Student: Our target is a poxvirus profilin, with this sequence: MAAEWHKIIEDVSKNNKFEDAAIVDYKTKKNVLAAIPNRTFAKIIPGEVIALITNRNILKPRIGQKFFIVYTNSLMDENTYTMELLTGYAPVSPIVIARTHTALIFLMGKPTTSRREVYRTCRDYATNVRATGN

The starting binder is this nanobody: QVQLQESGGGLVQAGGSLRLSCAASGFPLSYYNNGWYRQAPGKEREFVAWISIGGRIIYADSVKGRFTISRDNAKNTVYLQMNSLKPEDTAVYYCARIRITRDDFDVYWGQGTQVTVSS

Modelled complex:
């Protein structure tokens, strides 16, 4: 795995505002590149990735074998490249998925973490990765 | 004070119906997303139904076609009509207010109401 992916996961793991994170390829194998271990996003499988990137009207994606609710979807838009979700189970938590040129960055906040903080953090990681050509 | 109060739970035979109510006070329900969740003993609290500020509705696959969420703005109440009840629907049902704004994300839970479906 690229050292950059592991650094992002390490940074997120140290931040007490986030519950889960993963970086997942969407161009080739659609496999998990890096993740917080033993959490939901570490269990993402290729079929879940395919559904996210191909179904523009997806409302109840399965991610890591759990269901989520999409309330904003600009994932495949090159200017925004984000999707915003909430967990379909308790505790109800905010999630942002941000798309780089090669990967999806999944970030879940704790139930008390602001929507904007999860969004900015996830999108900023994706923007920085895009700047490297990835 | 902000309050969510669930009612309408009880014991019902399989195939029966119940209507759950979630009455809100201290805030207008229509300004929030609202949900019903349920928790069976030893299991995670799981999603049942959701209604957005704009009225978009989503159901869990296990209840689709049997349950109906609705909202009455005049009564500041969200409902869950449960038809064709099965023993696996036995759970504590929780109403949730879900605030999603530019800067905030928070969930306010009701206390829950027990639904028991006997075979």
């Amino acid at each position: 795995m690229a050292a950059e992916w592991h650094k992002i996961i390490e940074d997120v793991s140290k931040n007490n505002k986030f519950e889960d994170a993963a970086i997942v390829d969407y161009k080739t194998k659609k496999n998990v590149l890096a993740a917080i271990p033993n959490r939901t996003f570490a269990k993402i499988i290729p079929g879940e990735v395919i559904a996210l990137i191909t179904n523009r009207n997806i409302l109840k994606p399965r991610i890591g074998q759990k269901f989520f609710i999409v309330y904003t979807n600009s994932l495949m838009d090159e200017n925004t490249y984000t999707m915003e979700l909430l967990t379909g189970y308790a505790p109800v938590s905010p999630i942002v998925i941000a798309r780089t040129h090669t990967a999806l960055i999944f970030l879940m906040g704790k139930p008390t973490t602001s929507r904007r903080e999860v969004y900015r953090t996830c999108r900023d990681y994706a923007t920085n990765v895009r700047a490297t050509g990835n | 004070q902000v309050q969510l109060q669930e009612s309408g739970g009880g014991l019902v035979q399989a195939g029966g119906s119940l209507r759950l109510s979630c009455a809100a006070s201290g805030f207008p329900l229509s300004y929030y997303n609202n949900g019903w969740y349920r928790q069976a003993p030893g299991k995670e609290r799981e999603f049942v139904a959701w209604i957005s500020i704009g009225g978009r509705i989503i159901y869990a696959d296990s209840v689709k076609g049997r349950f109906t969420i609705s909202r009455d703005n005049a009564k500041n109440t969200v409902y869950l009509q449960m038809n064709s009840l099965k023993p696996e629907d036995t759970a504590v049902y929780y109403c949730a207010r879900i605030r999603i704004t530019r800067d905030d994300f928070d969930v306010y839970w009701g206390q829950g109401t027990q639904v028991t479906v006997s075979s």

Numbering each chain sequentially, where is the site?

Tutor: It centres on a hydrophobic patch of the target, formed by Ile69, Tyr71, Leu86, Val92 and Pro94 and flanked by the positively charged Lys60, Lys66, Arg115 and Arg116. All structures and binding outcomes we discuss are computed predictions, not measurements. Each round modifies the parent sequence, meaning the best design so far.

Student: In the binder's CDR3, Ile100 rests against target Tyr71, and Asp104 grazes target Arg115. Say we engineer in I100D and D104E. Gain, loss, or no real change in binding?

Tutor: A predicted loss, with no reliable placement of the binder. Putting a charge against an aromatic ring may be costly, but the two substitutions cannot be separated.

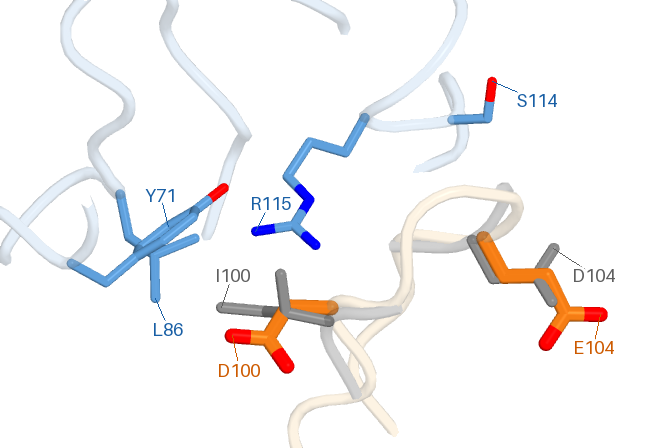
I100D and D104E are shown near target Tyr71 and Arg115, with old side chains gray, new ones orange and target residues blue. The close-ups each come from a single predicted structure, whose polar contacts are dashed; the description keeps to bonds found in a majority of the models.

Student: CDR2's Ile58 touches target Lys60. In CDR3, Arg102's backbone hydrogen-bonds to target Arg115, and Phe105 lies against target Leu86, Val92, Ser93, Pro94 and Arg115. Do I58F, R102D and F105Y improve or worsen binding?

Tutor: They worsen predicted binding. The arrangement is too uncertain to show whether added bulk or reversed charge is responsible.

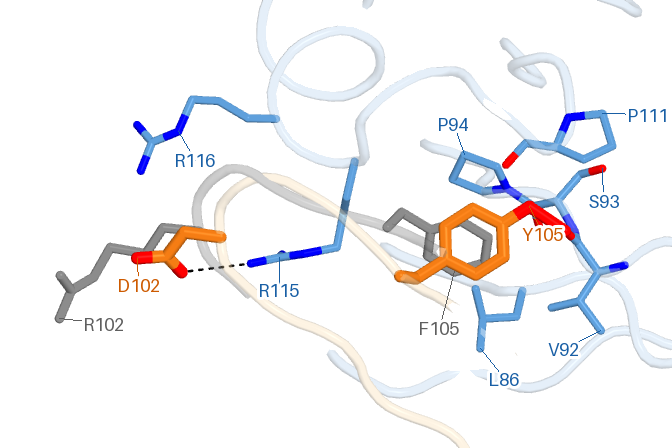
F105Y and R102D are shown with target Leu86, Pro94, Arg115 and Arg116.

Student: True or false: I53V, at a CDR2 position without lasting contact, plus F105H, replacing that ring on the hydrophobic patch, boosts affinity.

Tutor: True, predicted affinity goes up, and this becomes the parent sequence. His105 still touches target Leu86 and Pro94 and adds hydrogen bonds to the backbone of target Val92 and Pro111, which plausibly anchor CDR3. Binder Asp103 gains a backbone bond with target Arg115, while framework Tyr37 and Trp109 lose contact with target Val92.

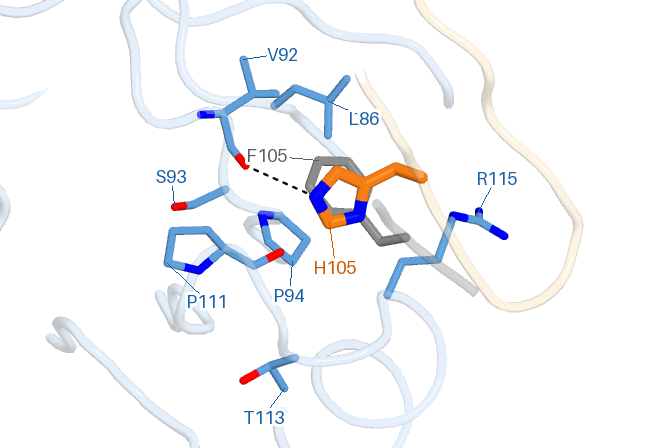
F105H is shown with target Leu86, Val92, Pro94 and Pro111.

Student: Binder Ile58 now touches target Leu59 and Lys60, and CDR3's Val107 meets target Val92. In the model, do I58F and V107A tighten or loosen the complex?

Tutor: They loosen the modelled complex greatly, leaving no dependable geometry. Phenylalanine might crowd its neighbours, or alanine might be too short to reach its partner.

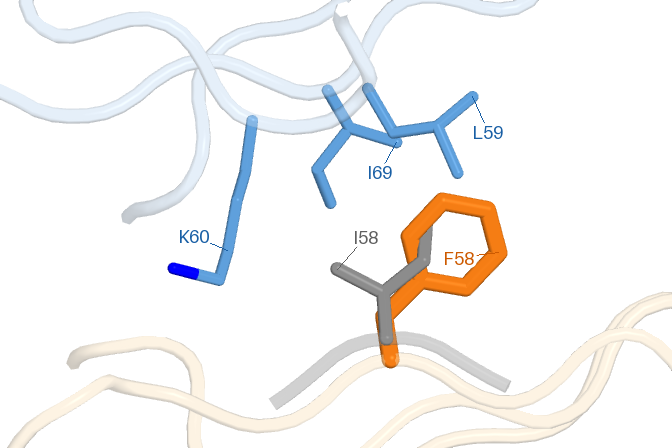
I58F is shown with target Leu59, Lys60 and Ile69.

Student: Binder His105 bonds to the target backbone, and Val107 still meets target Val92. If we introduce H105F and V107T, should we expect improvement?

Tutor: No, expect a decline. The new contacts are uncertain, but phenylalanine cannot make histidine's side-chain hydrogen bonds, which may matter.

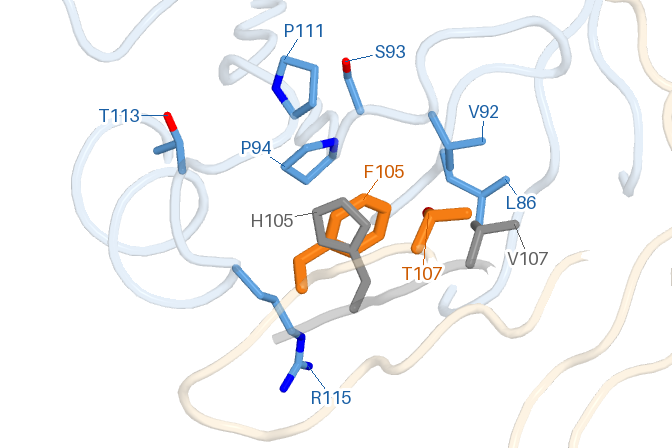
H105F and V107T are shown with target Leu86, Val92 and Pro111.

Student: Say we pair H105F, replacing that same histidine, with I100V, where the isoleucine touches target Tyr71, Leu86 and Arg115. Gain, loss, or no real change?

Tutor: A large predicted loss, without a trustworthy arrangement. Shortening Ile100 may weaken hydrophobic packing on top of losing the histidine's bonds.

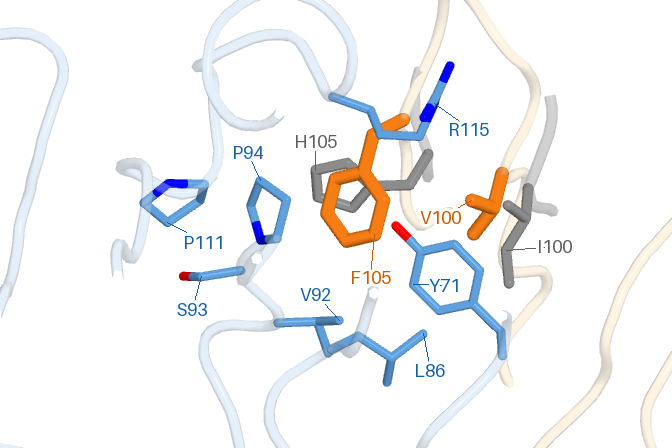
H105F and I100V are shown with target Tyr71, Leu86 and Arg115.

Student: CDR1's Pro28 has no stable contact, CDR3's Thr101 bonds through its backbone to target Arg115, and His105 remains on the target's patch. Do P28T, T101S and H105V improve or worsen binding?

Tutor: They improve predicted binding, and all three enter the parent sequence. Ser101 keeps the backbone bond, and Val105 nestles against target Leu86 and Arg115. The histidine's bonds are therefore dispensable here. A compact side chain may fit well, though no single substitution can take the credit.

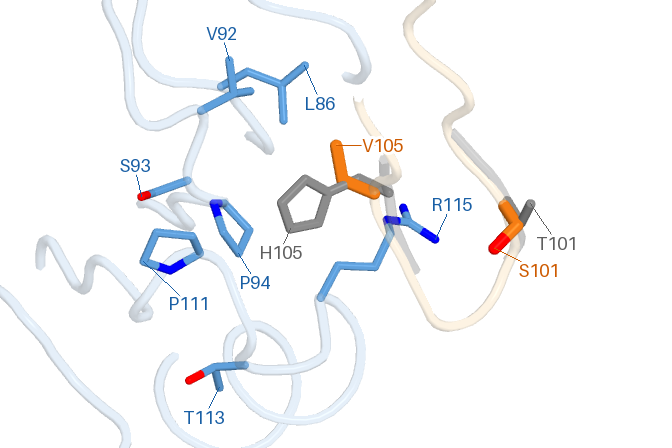
H105V and T101S are shown with target Leu86, Val92 and Arg115.

Student: CDR1's Asn33 has no persistent partner, and binder Ser101 holds target Arg115 through its backbone. True or false: N33P with S101T boosts affinity.

Tutor: False; predicted affinity goes down. Thr101 keeps the bond and Pro33 finds no partner, but framework Glu44 loses its salt bridge with target Lys66. Proline might alter the binder's shape; the local contacts offer no explanation.

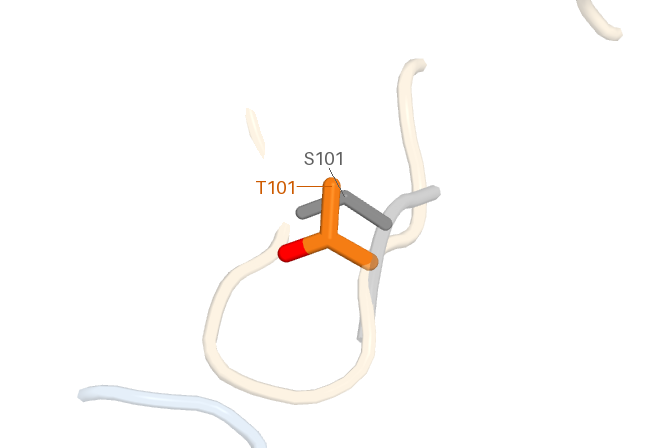
S101T is shown with no target residue close enough to draw.

Student: Binder Asp104 brushes target Ser114 and Arg115, while Val105 contacts target Leu86 and Arg115. Do D104N and V105L tighten or loosen the modelled complex?

Tutor: They loosen it in the model. Asn104 stays peripheral, while Leu105 touches target Leu86, Val92, Ser93 and Pro94 but leaves Arg115. The longer side chain may shift the loop, so broader contact need not mean better fit.

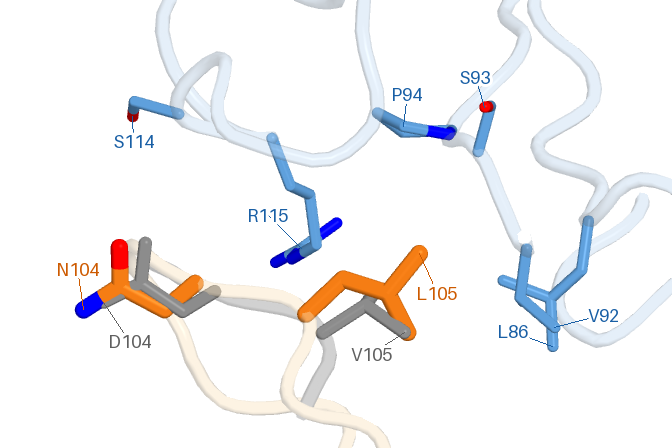
V105L and D104N are shown with target Leu86, Pro94, Ser114 and Arg115.

Student: If we combine that peripheral D104N with Y31D, at a CDR1 tyrosine lacking steady contact, should we expect improvement?

Tutor: Yes, improvement is expected, and both join the parent sequence. Contacts at both positions are unchanged, so they don't explain it. The result does hint that V105L is the liability in the previous round.

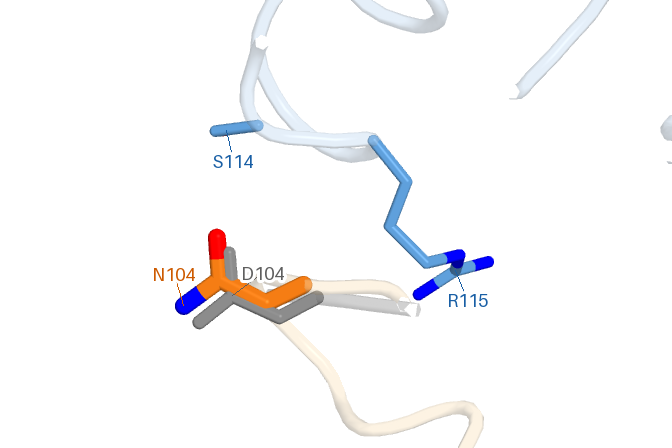
D104N is shown with target Ser114 and Arg115.

Student: Binder Asp103 forms a salt bridge with target Arg116 and backbone bonds with Ser114 and Arg115. Binder Ser101 and Val105 also contact that Arg115. Say we make S101Y, D103Q and V105I. Gain, loss, or no real change?

Tutor: A large predicted loss, with the binder's position unresolved. Glutamine lacks the charge for the salt bridge, and the two larger neighbours may crowd the loop.

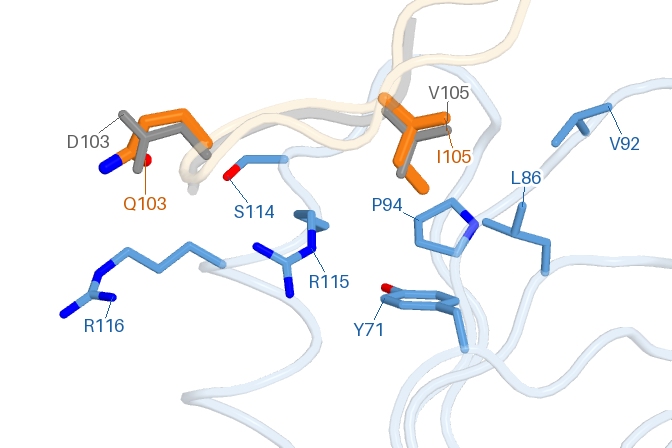
V105I and D103Q are shown with target Leu86, Ser114, Arg115 and Arg116.

Student: CDR2's Arg56 lies against target Leu59 and hydrogen-bonds to target Val70's backbone. Binder Arg102 bonds to target Arg115 but sits near the like-charged Arg116. Do R56F and R102W improve or worsen binding?

Tutor: They worsen predicted binding sharply. Trp102 lies against target Arg116 and Tyr119 and forms a backbone bond with Arg116, but Phe56 has no lasting contact. Losing the CDR2 anchor probably outweighs anything tryptophan adds.

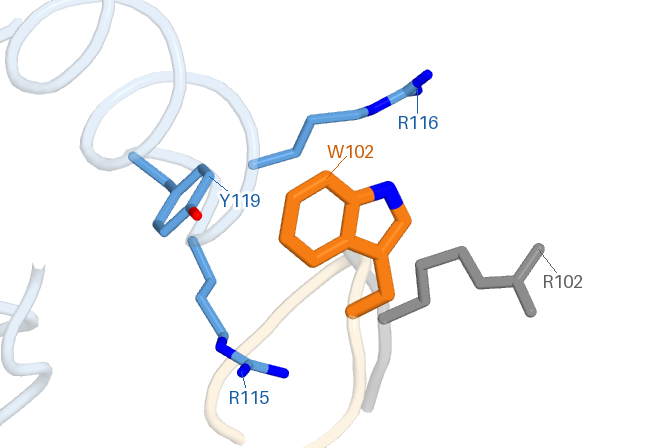
R102W is shown with target Arg115, Arg116 and Tyr119.

Student: True or false: replacing the same two arginines, with those same contacts, by R56Y and R102K boosts affinity.

Tutor: False; computed affinity goes down. Lys102 keeps the backbone bond to target Arg115 and avoids the close like charge, yet Tyr56 makes no steady contact. That again suggests Arg56's reach and hydrogen bonding matter.

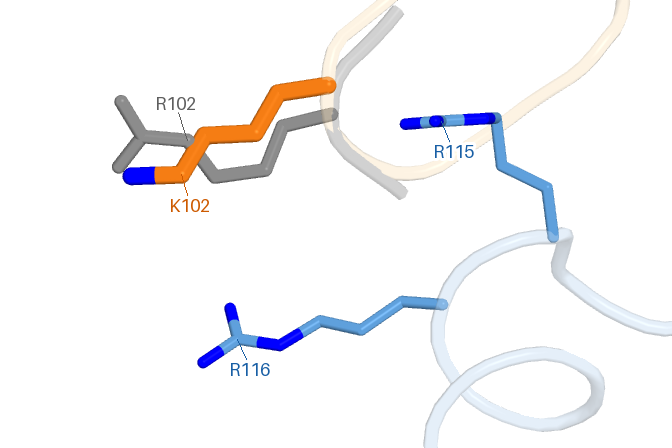
R102K is shown with target Arg115 and Arg116.

Student: CDR2's Tyr59 only skims target Lys60, while binder Asp103 pairs with target Arg116. In the model, do Y59F and D103L tighten or loosen the complex?

Tutor: They loosen the modelled complex considerably. Phe59 still skims target Lys60, Leu103 makes backbone bonds with target Arg115 and Arg116 and leans on the latter, and binder Trp109 reaches target Ala90. The missing salt bridge is the likeliest cause, since leucine cannot balance a charge.

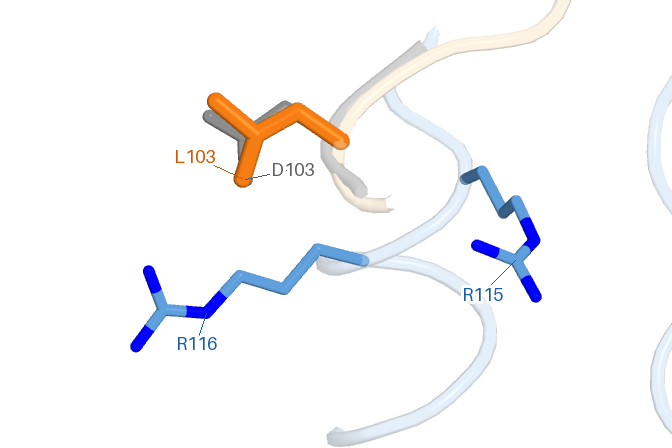
D103L is shown with target Arg115 and Arg116.

Student: In CDR3, Ile98 hardly reaches target Leu86, and Val107 rests on target Val92. If we introduce I98V and V107T, should we expect improvement?

Tutor: Yes, improvement is expected, and the parent sequence takes both. Each position keeps its contact, and framework Trp109 gains one with target Ala90, perhaps because the loop settles differently. The earlier decline with V107T may thus reflect its companion, H105F.

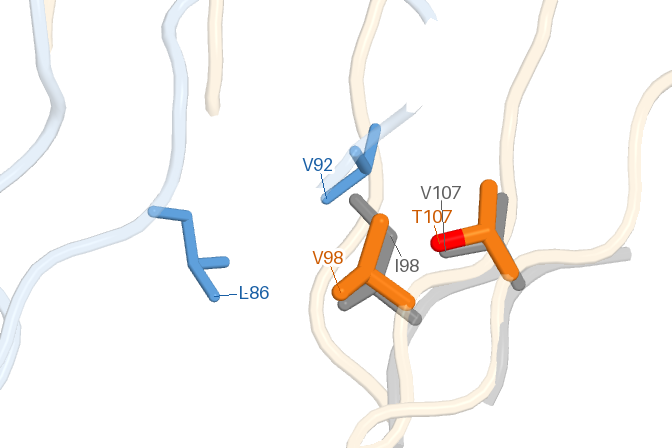
V107T and I98V are shown with target Leu86 and Val92.

Student: CDR2's Trp50 covers target Ile69 and Leu86. Binder Arg102 bonds to target Arg115, which binder Asn104 grazes along with target Ser114. Say we make W50S, R102E and N104E. Gain, loss, or no real change?

Tutor: A large predicted loss, with no credible placement. Removing tryptophan's broad hydrophobic surface is a plausible cause, though the added acids may contribute.

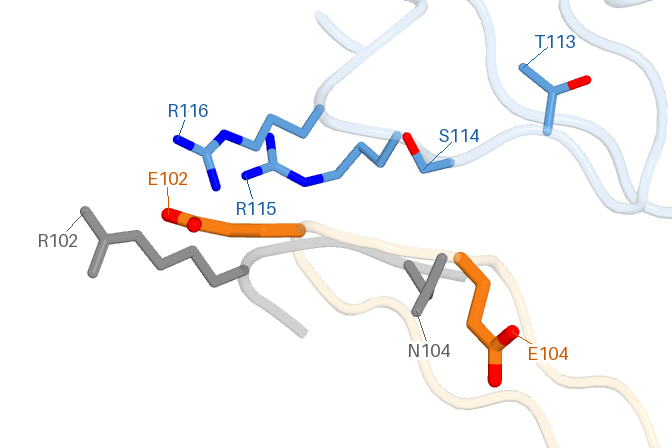
R102E and N104E are shown with target Ser114, Arg115 and Arg116.

Student: Which design comes out best overall?

Tutor: The one carrying P28T, Y31D, I53V, I98V, T101S, D104N, F105V and V107T. It is predicted to be far better than the start, with moderate confidence in its interface. Its sequence is: QVQLQESGGGLVQAGGSLRLSCAASGFTLSDYNNGWYRQAPGKEREFVAWISVGGRIIYADSVKGRFTISRDNAKNTVYLQMNSLKPEDTAVYYCARVRISRDNVDTYWGQGTQVTVSS

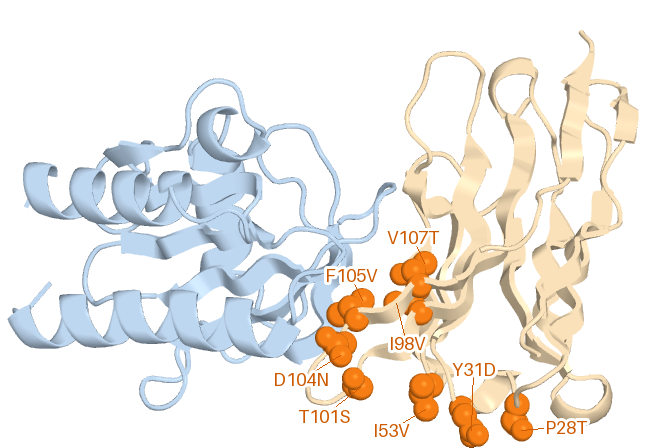
The whole final complex is shown with the target pale blue, the binder pale orange and side chains differing from the start as orange spheres.

Student: So what does this target want from a binder?

Tutor: The predictions favor hydrophobic cover at the centre: binder Trp50 on target Ile69 and Leu86, Ile100 on target Tyr71, a compact Val105 on target Leu86, and a branched side chain such as Thr107 on target Val92. Framework Arg45, Phe47 and Trp109 hold the target loop from Gly88 to Val92.

At the rim, they favor acidic binder residues, with Glu44, Asp61 and Asp103 facing target Lys66, Lys60 and Arg116 respectively. They also favor keeping Arg56 and Ile58 against target Leu59, and the backbone of binder positions 101 to 103 bonded to target Arg115.

They argue against aromatics at binder positions 56 and 58, removing the charge at 103, enlarging Val105, or shrinking Trp50 or Ile100. Since every round combines substitutions, each preference remains an inference.